Shaping a minibinder for the toxin RelE

The target is the addiction module toxin RelE from Candidatus Nomurabacteria, or possibly one domain of it. Its binding site spans helices, strands and loops, mixing nonpolar patches with many lysines and arginines.

Target sequence: MEIRYYTEDILKFILSLEKKSSSSIDRLILLLHKCGNEIKMPYSKALGGGLFELRKLGKRQIRVIYCFHNQEAFILHVFEKKDNLISKQDLDLAKFRKATLA

Starting binder, 94 residues long: QLSKEDLKNLSGSYKSLRNYFKEIIKEYPDEEFKKALLEDMVDDLEDEPFDLEDLKDLAEYLKEDFGIEFDDSSDDPEEYSKELRKAIIKKLNQ

All structures and effects here are computed, so each verdict reflects a predicted interface and not a laboratory measurement. Each step alters the parent sequence, meaning the best binder so far, and is compared with it.

What does D to N at position 40, in the binder's third helix, do? It is expected to hurt. D40 forms a salt bridge with target R27, and with asparagine the complex can no longer be modelled with confidence. The two side chains are nearly the same size, which points to the lost negative charge as the cause. D40 stays.

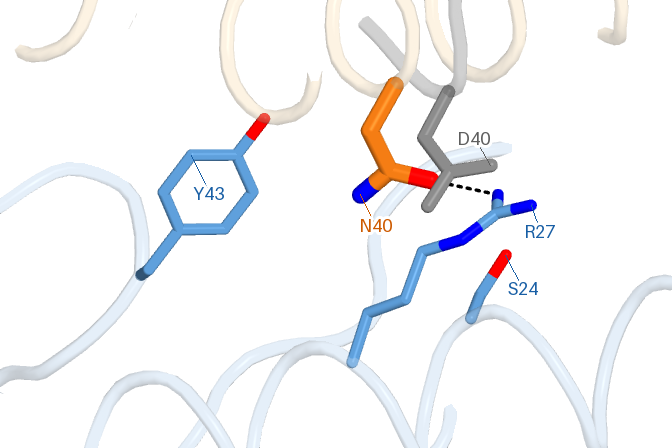
D to N at position 40, with the old side chain in gray, the new one in orange, and target S24, R27 and Y43 in blue. Throughout, dashed lines are the polar contacts of just the one model drawn; the description keeps to bonds found in a majority of the models.

How does L to Y at position 10, in a binder loop, fare? It is predicted to be tolerated, with no gain. The leucine has no consistent partner on the target and the tyrosine only grazes target E8, so little seems to be at stake. The parent sequence is unchanged.

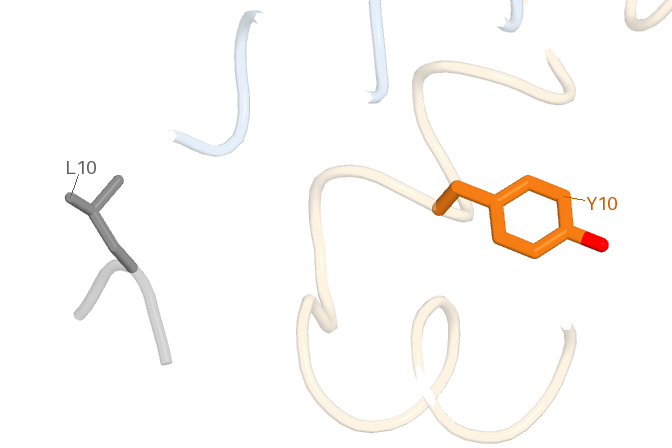
L to Y at position 10, with the old binder overlaid on the new pose and no target residue near enough to draw.

What about L to M at position 58, in the fourth helix? Predicted affinity rises, and this variant becomes the parent sequence. Both side chains rest on target P42, while binder Y14 loses contact with target R4 and binder M41 with target Y43. Flexible methionine may fit more comfortably, but the contacts do not explain the gain.

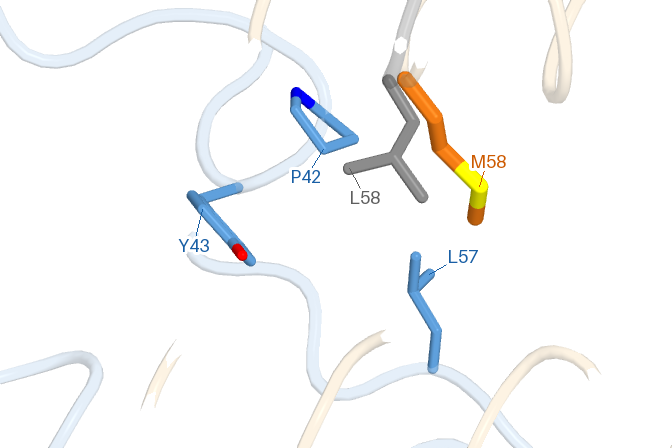
L to M at position 58, beside target P42, Y43 and L57.

Does S to F at position 11, in a loop, make a difference? The variant ranks about level and is set aside. Serine only brushes target E8, and phenylalanine finds no lasting contact for its ring. Elsewhere, binder E48 picks up target K59 without evident benefit.

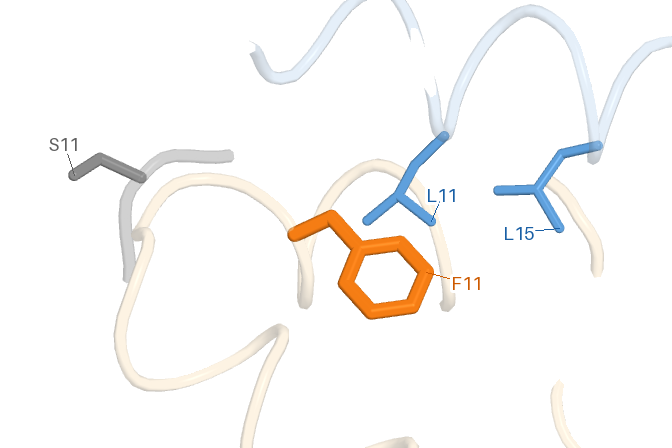
S to F at position 11 near target L11 and L15, with the old binder overlaid on the new pose.

What follows from D to S at position 44, in the third helix? The substitution is predicted to be damaging and is dropped. In the parent sequence, D44 lies against target L57 and G58; with serine, the binder's placement becomes uncertain. A shorter, uncharged side chain may be a poor match for this lysine-flanked target loop.

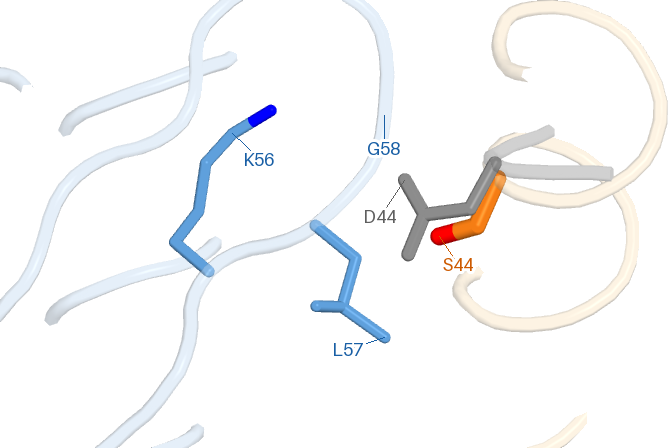
D to S at position 44 near target K56, L57 and G58, with the variant overlaid on the earlier pose.

How does the binder take D to A at position 57, in the fourth helix? This is expected to help, and it is carried forward. Aspartate touches only target M41, whereas alanine meets both M41 and P42. A methyl group probably suits this nonpolar pair better than a carboxylate, which is costly to shield from water.

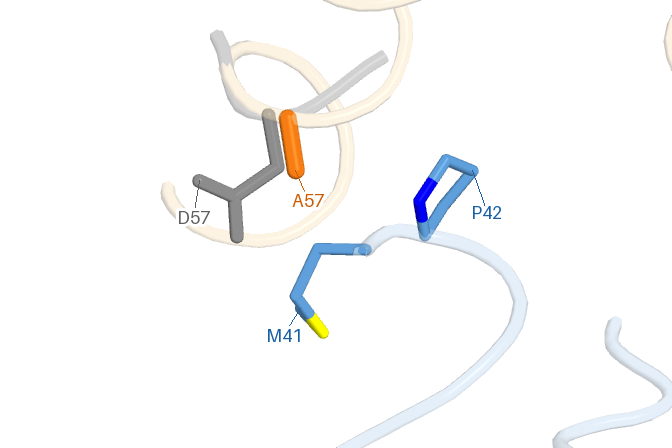
D to A at position 57, beside target M41 and P42.

What happens with S to K at position 11, Y to L at position 61 and E to Y at position 64 together? Predicted affinity falls, and none is kept. In the loop, K11 loses serine's faint touch on target E8. In the fourth helix, L61 retains target P42 and Y43 but lets go of K40, and Y64 gives up the salt bridge to that same lysine. Binder Y28 also stops leaning on target R27. Losing two holds on K40 is a plausible cause, though this step isolates no single substitution.

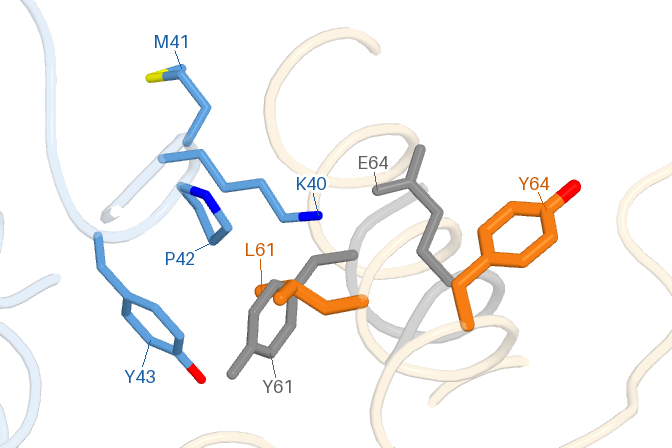
Y to L at position 61 and E to Y at position 64, with target K40, M41, P42 and Y43.

Where does A to M at position 57 place the design? It ranks lower, so alanine remains. Methionine keeps target M41 but loses P42, and a new contact between binder L7 and target L15 does not compensate. Nonpolar character alone seems insufficient here; small size probably matters too.

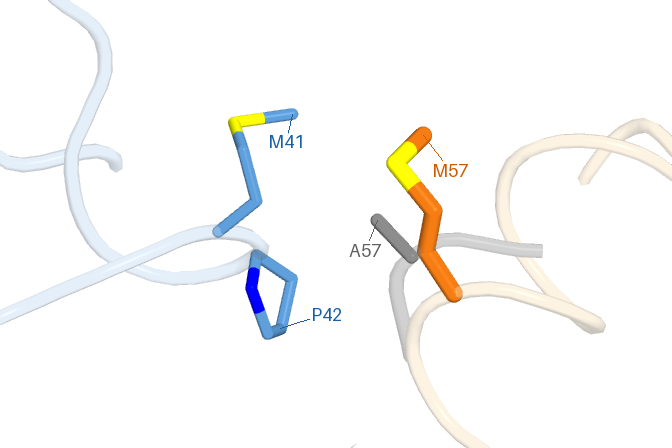
A to M at position 57, next to target M41 and P42.

What is the effect of F to E at position 33, in the third helix? Predicted affinity falls sharply, and F33 is retained. Its ring nestles among target R27, L30, L31 and K34, while the glutamate variant yields no reliable binding arrangement. Despite the two positive residues, this patch appears to want a hydrophobic group against its leucines and the carbon stems of the arginine and lysine.

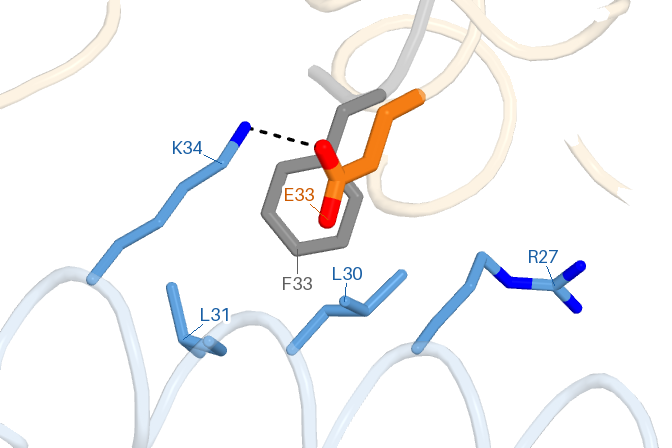
F to E at position 33, among target R27, L30, L31 and K34.

And Y to P at position 14, in the second helix? It is predicted to be tolerated, though it is not adopted. Tyrosine lies along target R4, and proline makes no stable contact. That interaction seems dispensable, even when the replacement is a residue that often disturbs helices.

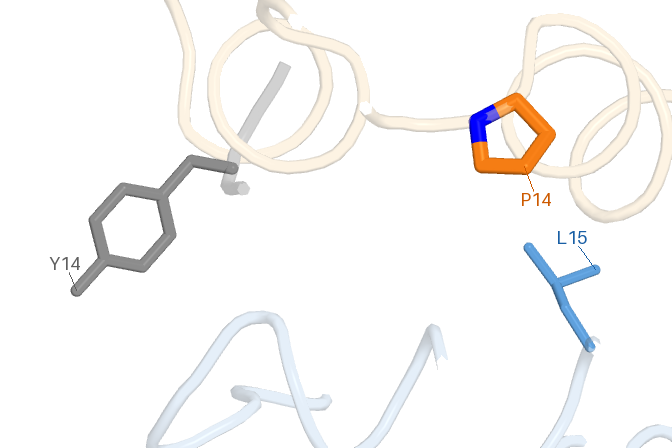
Y to P at position 14 with target L15, the old binder overlaid on the new pose.

How does D to Q at position 40 compare with the parent sequence? It ranks lower and is discarded. Glutamine touches target S24 and R27, exchanging the salt bridge to R27 for a hydrogen bond. Binder M41 and D44 gain contacts with target Y43, but binder F21, Y28 and D43 lose their packing against target L30, R27 and K20, respectively. Both neutral amides fall short of aspartate, suggesting that the charge matters.

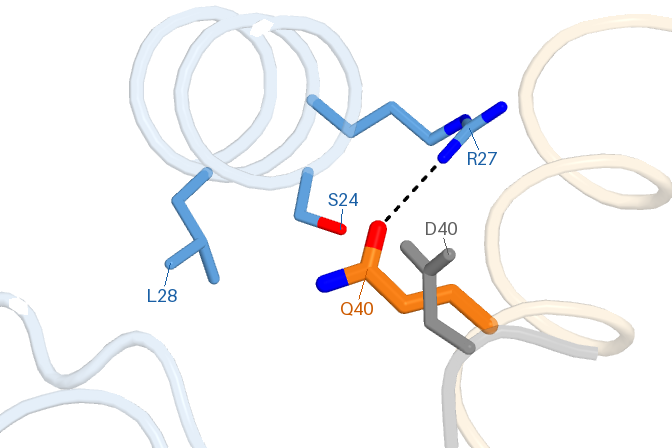
D to Q at position 40, with target S24, R27 and L28.

What comes of L to E at position 17, in the second helix? Predicted affinity holds about steady, and leucine stays in the parent sequence. Glutamate preserves the contact with target L11, adds one with Y5 and hydrogen bonds to the Y5 backbone. These gains may merely offset the cost of partly burying a charge.

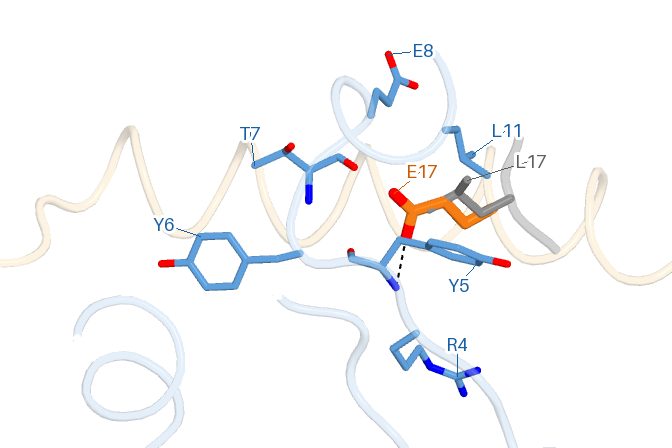
L to E at position 17, near target R4, Y5, E8 and L11.

How do F to M at position 50 and A to Y at position 57 work as a pair? They are expected to hurt, and both are left behind. In the loop before the fourth helix, M50 only skims target L57, where phenylalanine sits against it. Y57 still meets target M41 and P42, but binder M58 loses P42. Binder M41 and D47 gain target Y43 and G58, respectively. Crowding by tyrosine would fit the earlier results at position 57, although its effect is not separated here.

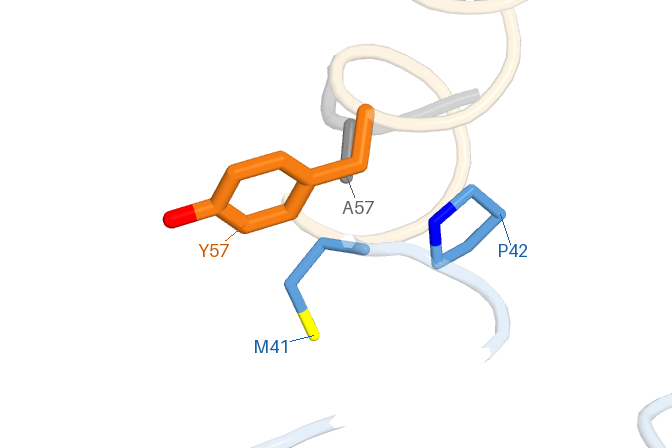
A to Y at position 57, beside target M41 and P42.

What if F to M at position 21, D to E at position 44 and F to M at position 50 come together? The combination is predicted to be advantageous, and all three enter the parent sequence. In the second helix, F21 touches target I3, I29, L30 and H33, of which M21 keeps only I29. The longer E44 stays against target L57 and G58 and trades a salt bridge with K56 for a hydrogen bond to Y43. M50 again has little hold on target L57. As in the previous step, binder M41 and D47 gain target Y43 and G58, while binder M58 loses target P42. The new hydrogen bond may contribute, but no substitution can be credited alone.

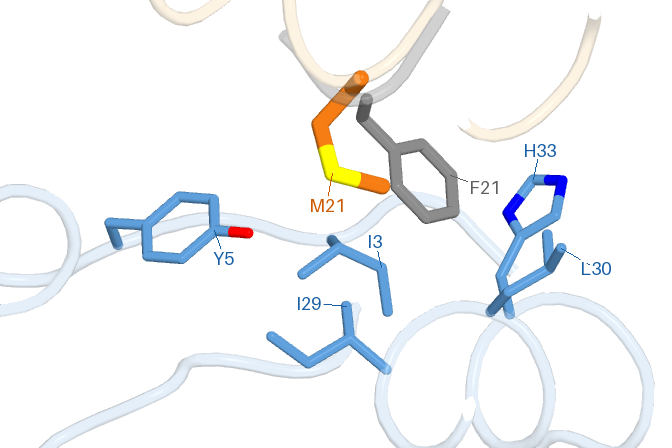
F to M at position 21, with target I3, Y5, I29, L30 and H33.

What does D to W at position 30, in the third helix, bring? It is predicted to be severely damaging, so D30 stays. Tryptophan lies against target K34 but cannot replace aspartate's salt bridge to it. Binder Y20 and Y28 lose hydrogen bonds to target D26 and R27, and binder I24 parts from D26. Meanwhile, binder L2 and L7 reach target L15, and L7 also meets target K12. Swapping a charge pair for a bulky ring may shift how the binder sits.

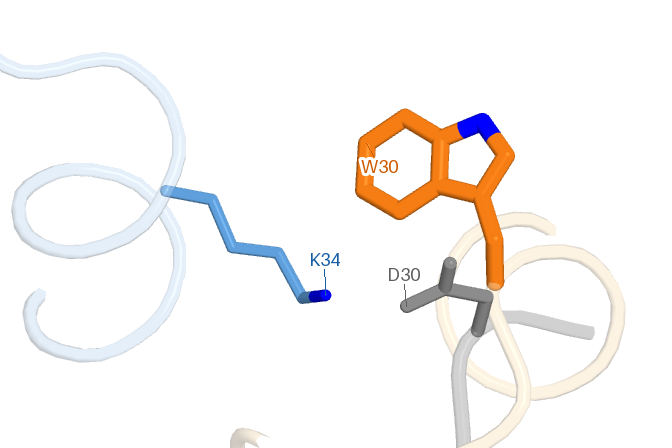
D to W at position 30, beside target K34.

How does L to E at position 17 behave in the present parent sequence? Here it ranks higher and is kept. Leucine now scarcely reaches target L11, while glutamate forms a salt bridge with target R4 and rests on Y5. In the first helix, binder K4 gains a hydrogen bond to target S22 and a salt bridge with target D26, and binder K8 meets target L15. The three substitutions adopted since the earlier attempt may have changed what this position can reach.

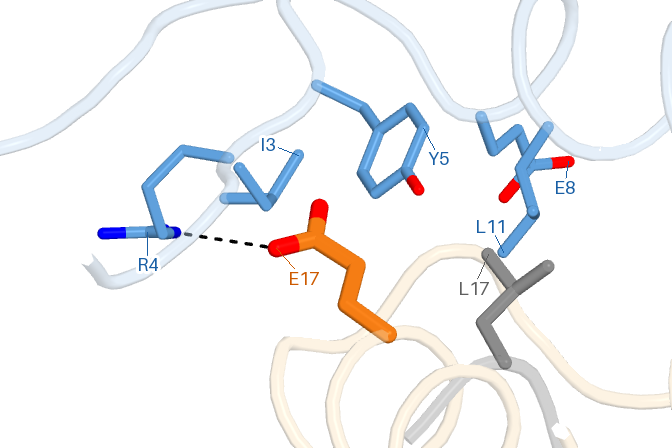
L to E at position 17, with target I3, R4, Y5, E8 and L11.

What about I to L at position 24 with D to E at position 47? Predicted affinity rises, and both are carried forward. In the second helix, leucine keeps isoleucine's contacts with target D26 and L30. In the third, E47 preserves the salt bridge with target K20 and the contacts with G58 and K59, adding a hydrogen bond to the K59 backbone. Binder D43 also gains a salt bridge with target K20. Glutamate's longer reach is a reasonable explanation, but the two substitutions are not tested apart.

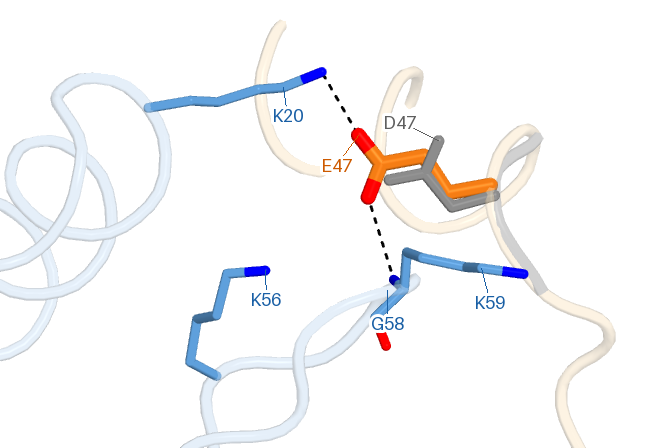
D to E at position 47, near target K20, K56, G58 and K59.

That step gives the best design overall, which ranks far higher than the starting binder and differs from it by E17, M21, L24, E44, E47, M50, A57 and M58. Its interface is predicted with confidence.

Final sequence: QLSKEDLKNLSGSYKSERNYMKELIKEYPDEEFKKALLEDMVDELEEEPMDLEDLKAMAEYLKEDFGIEFDDSSDDPEEYSKELRKAIIKKLNQ

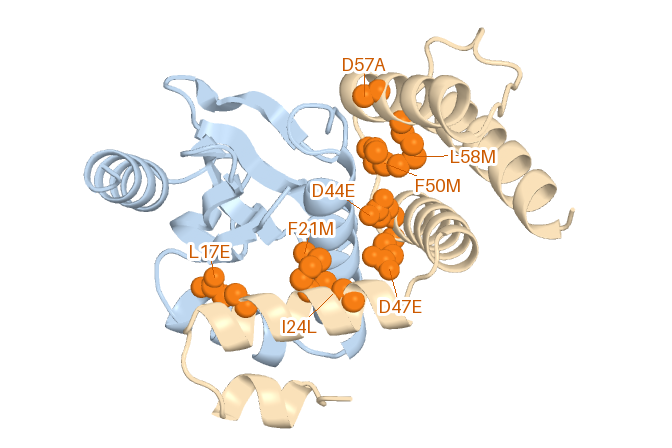
The whole final complex, with the target in pale blue, the binder in pale orange and side chains that differ from the start as orange spheres.

So what does this target want from a binder? The predictions favor a third helix with a hydrophobic anchor between acidic residues: F33 against target L30 and L31, D30 paired with target K34, and D40 paired with target R27. Further along, acidic side chains at binder positions 43, 44 and 47 engage target K20, Y43 and the loop from L57 to K59. Glutamate is favored at 44 and 47, though only as part of combined substitutions.

In the fourth helix, the predictions favor a small nonpolar residue at 57, facing target M41 and P42, and methionine at 58, with binder Y61, E64 and D65 gathered around target K40. In the second helix, Y20, M21 and L24 cover largely nonpolar target surface, and glutamate at 17 is expected to help when it can reach target R4. Binder positions 10, 11 and 14 appear to matter little.

The changes to avoid, on these predictions, are above all a charge in place of F33 and a bulky ring in place of D30, followed by a neutral amide at 40, serine at 44, a large side chain at 57 and combinations that strip contacts from target K40.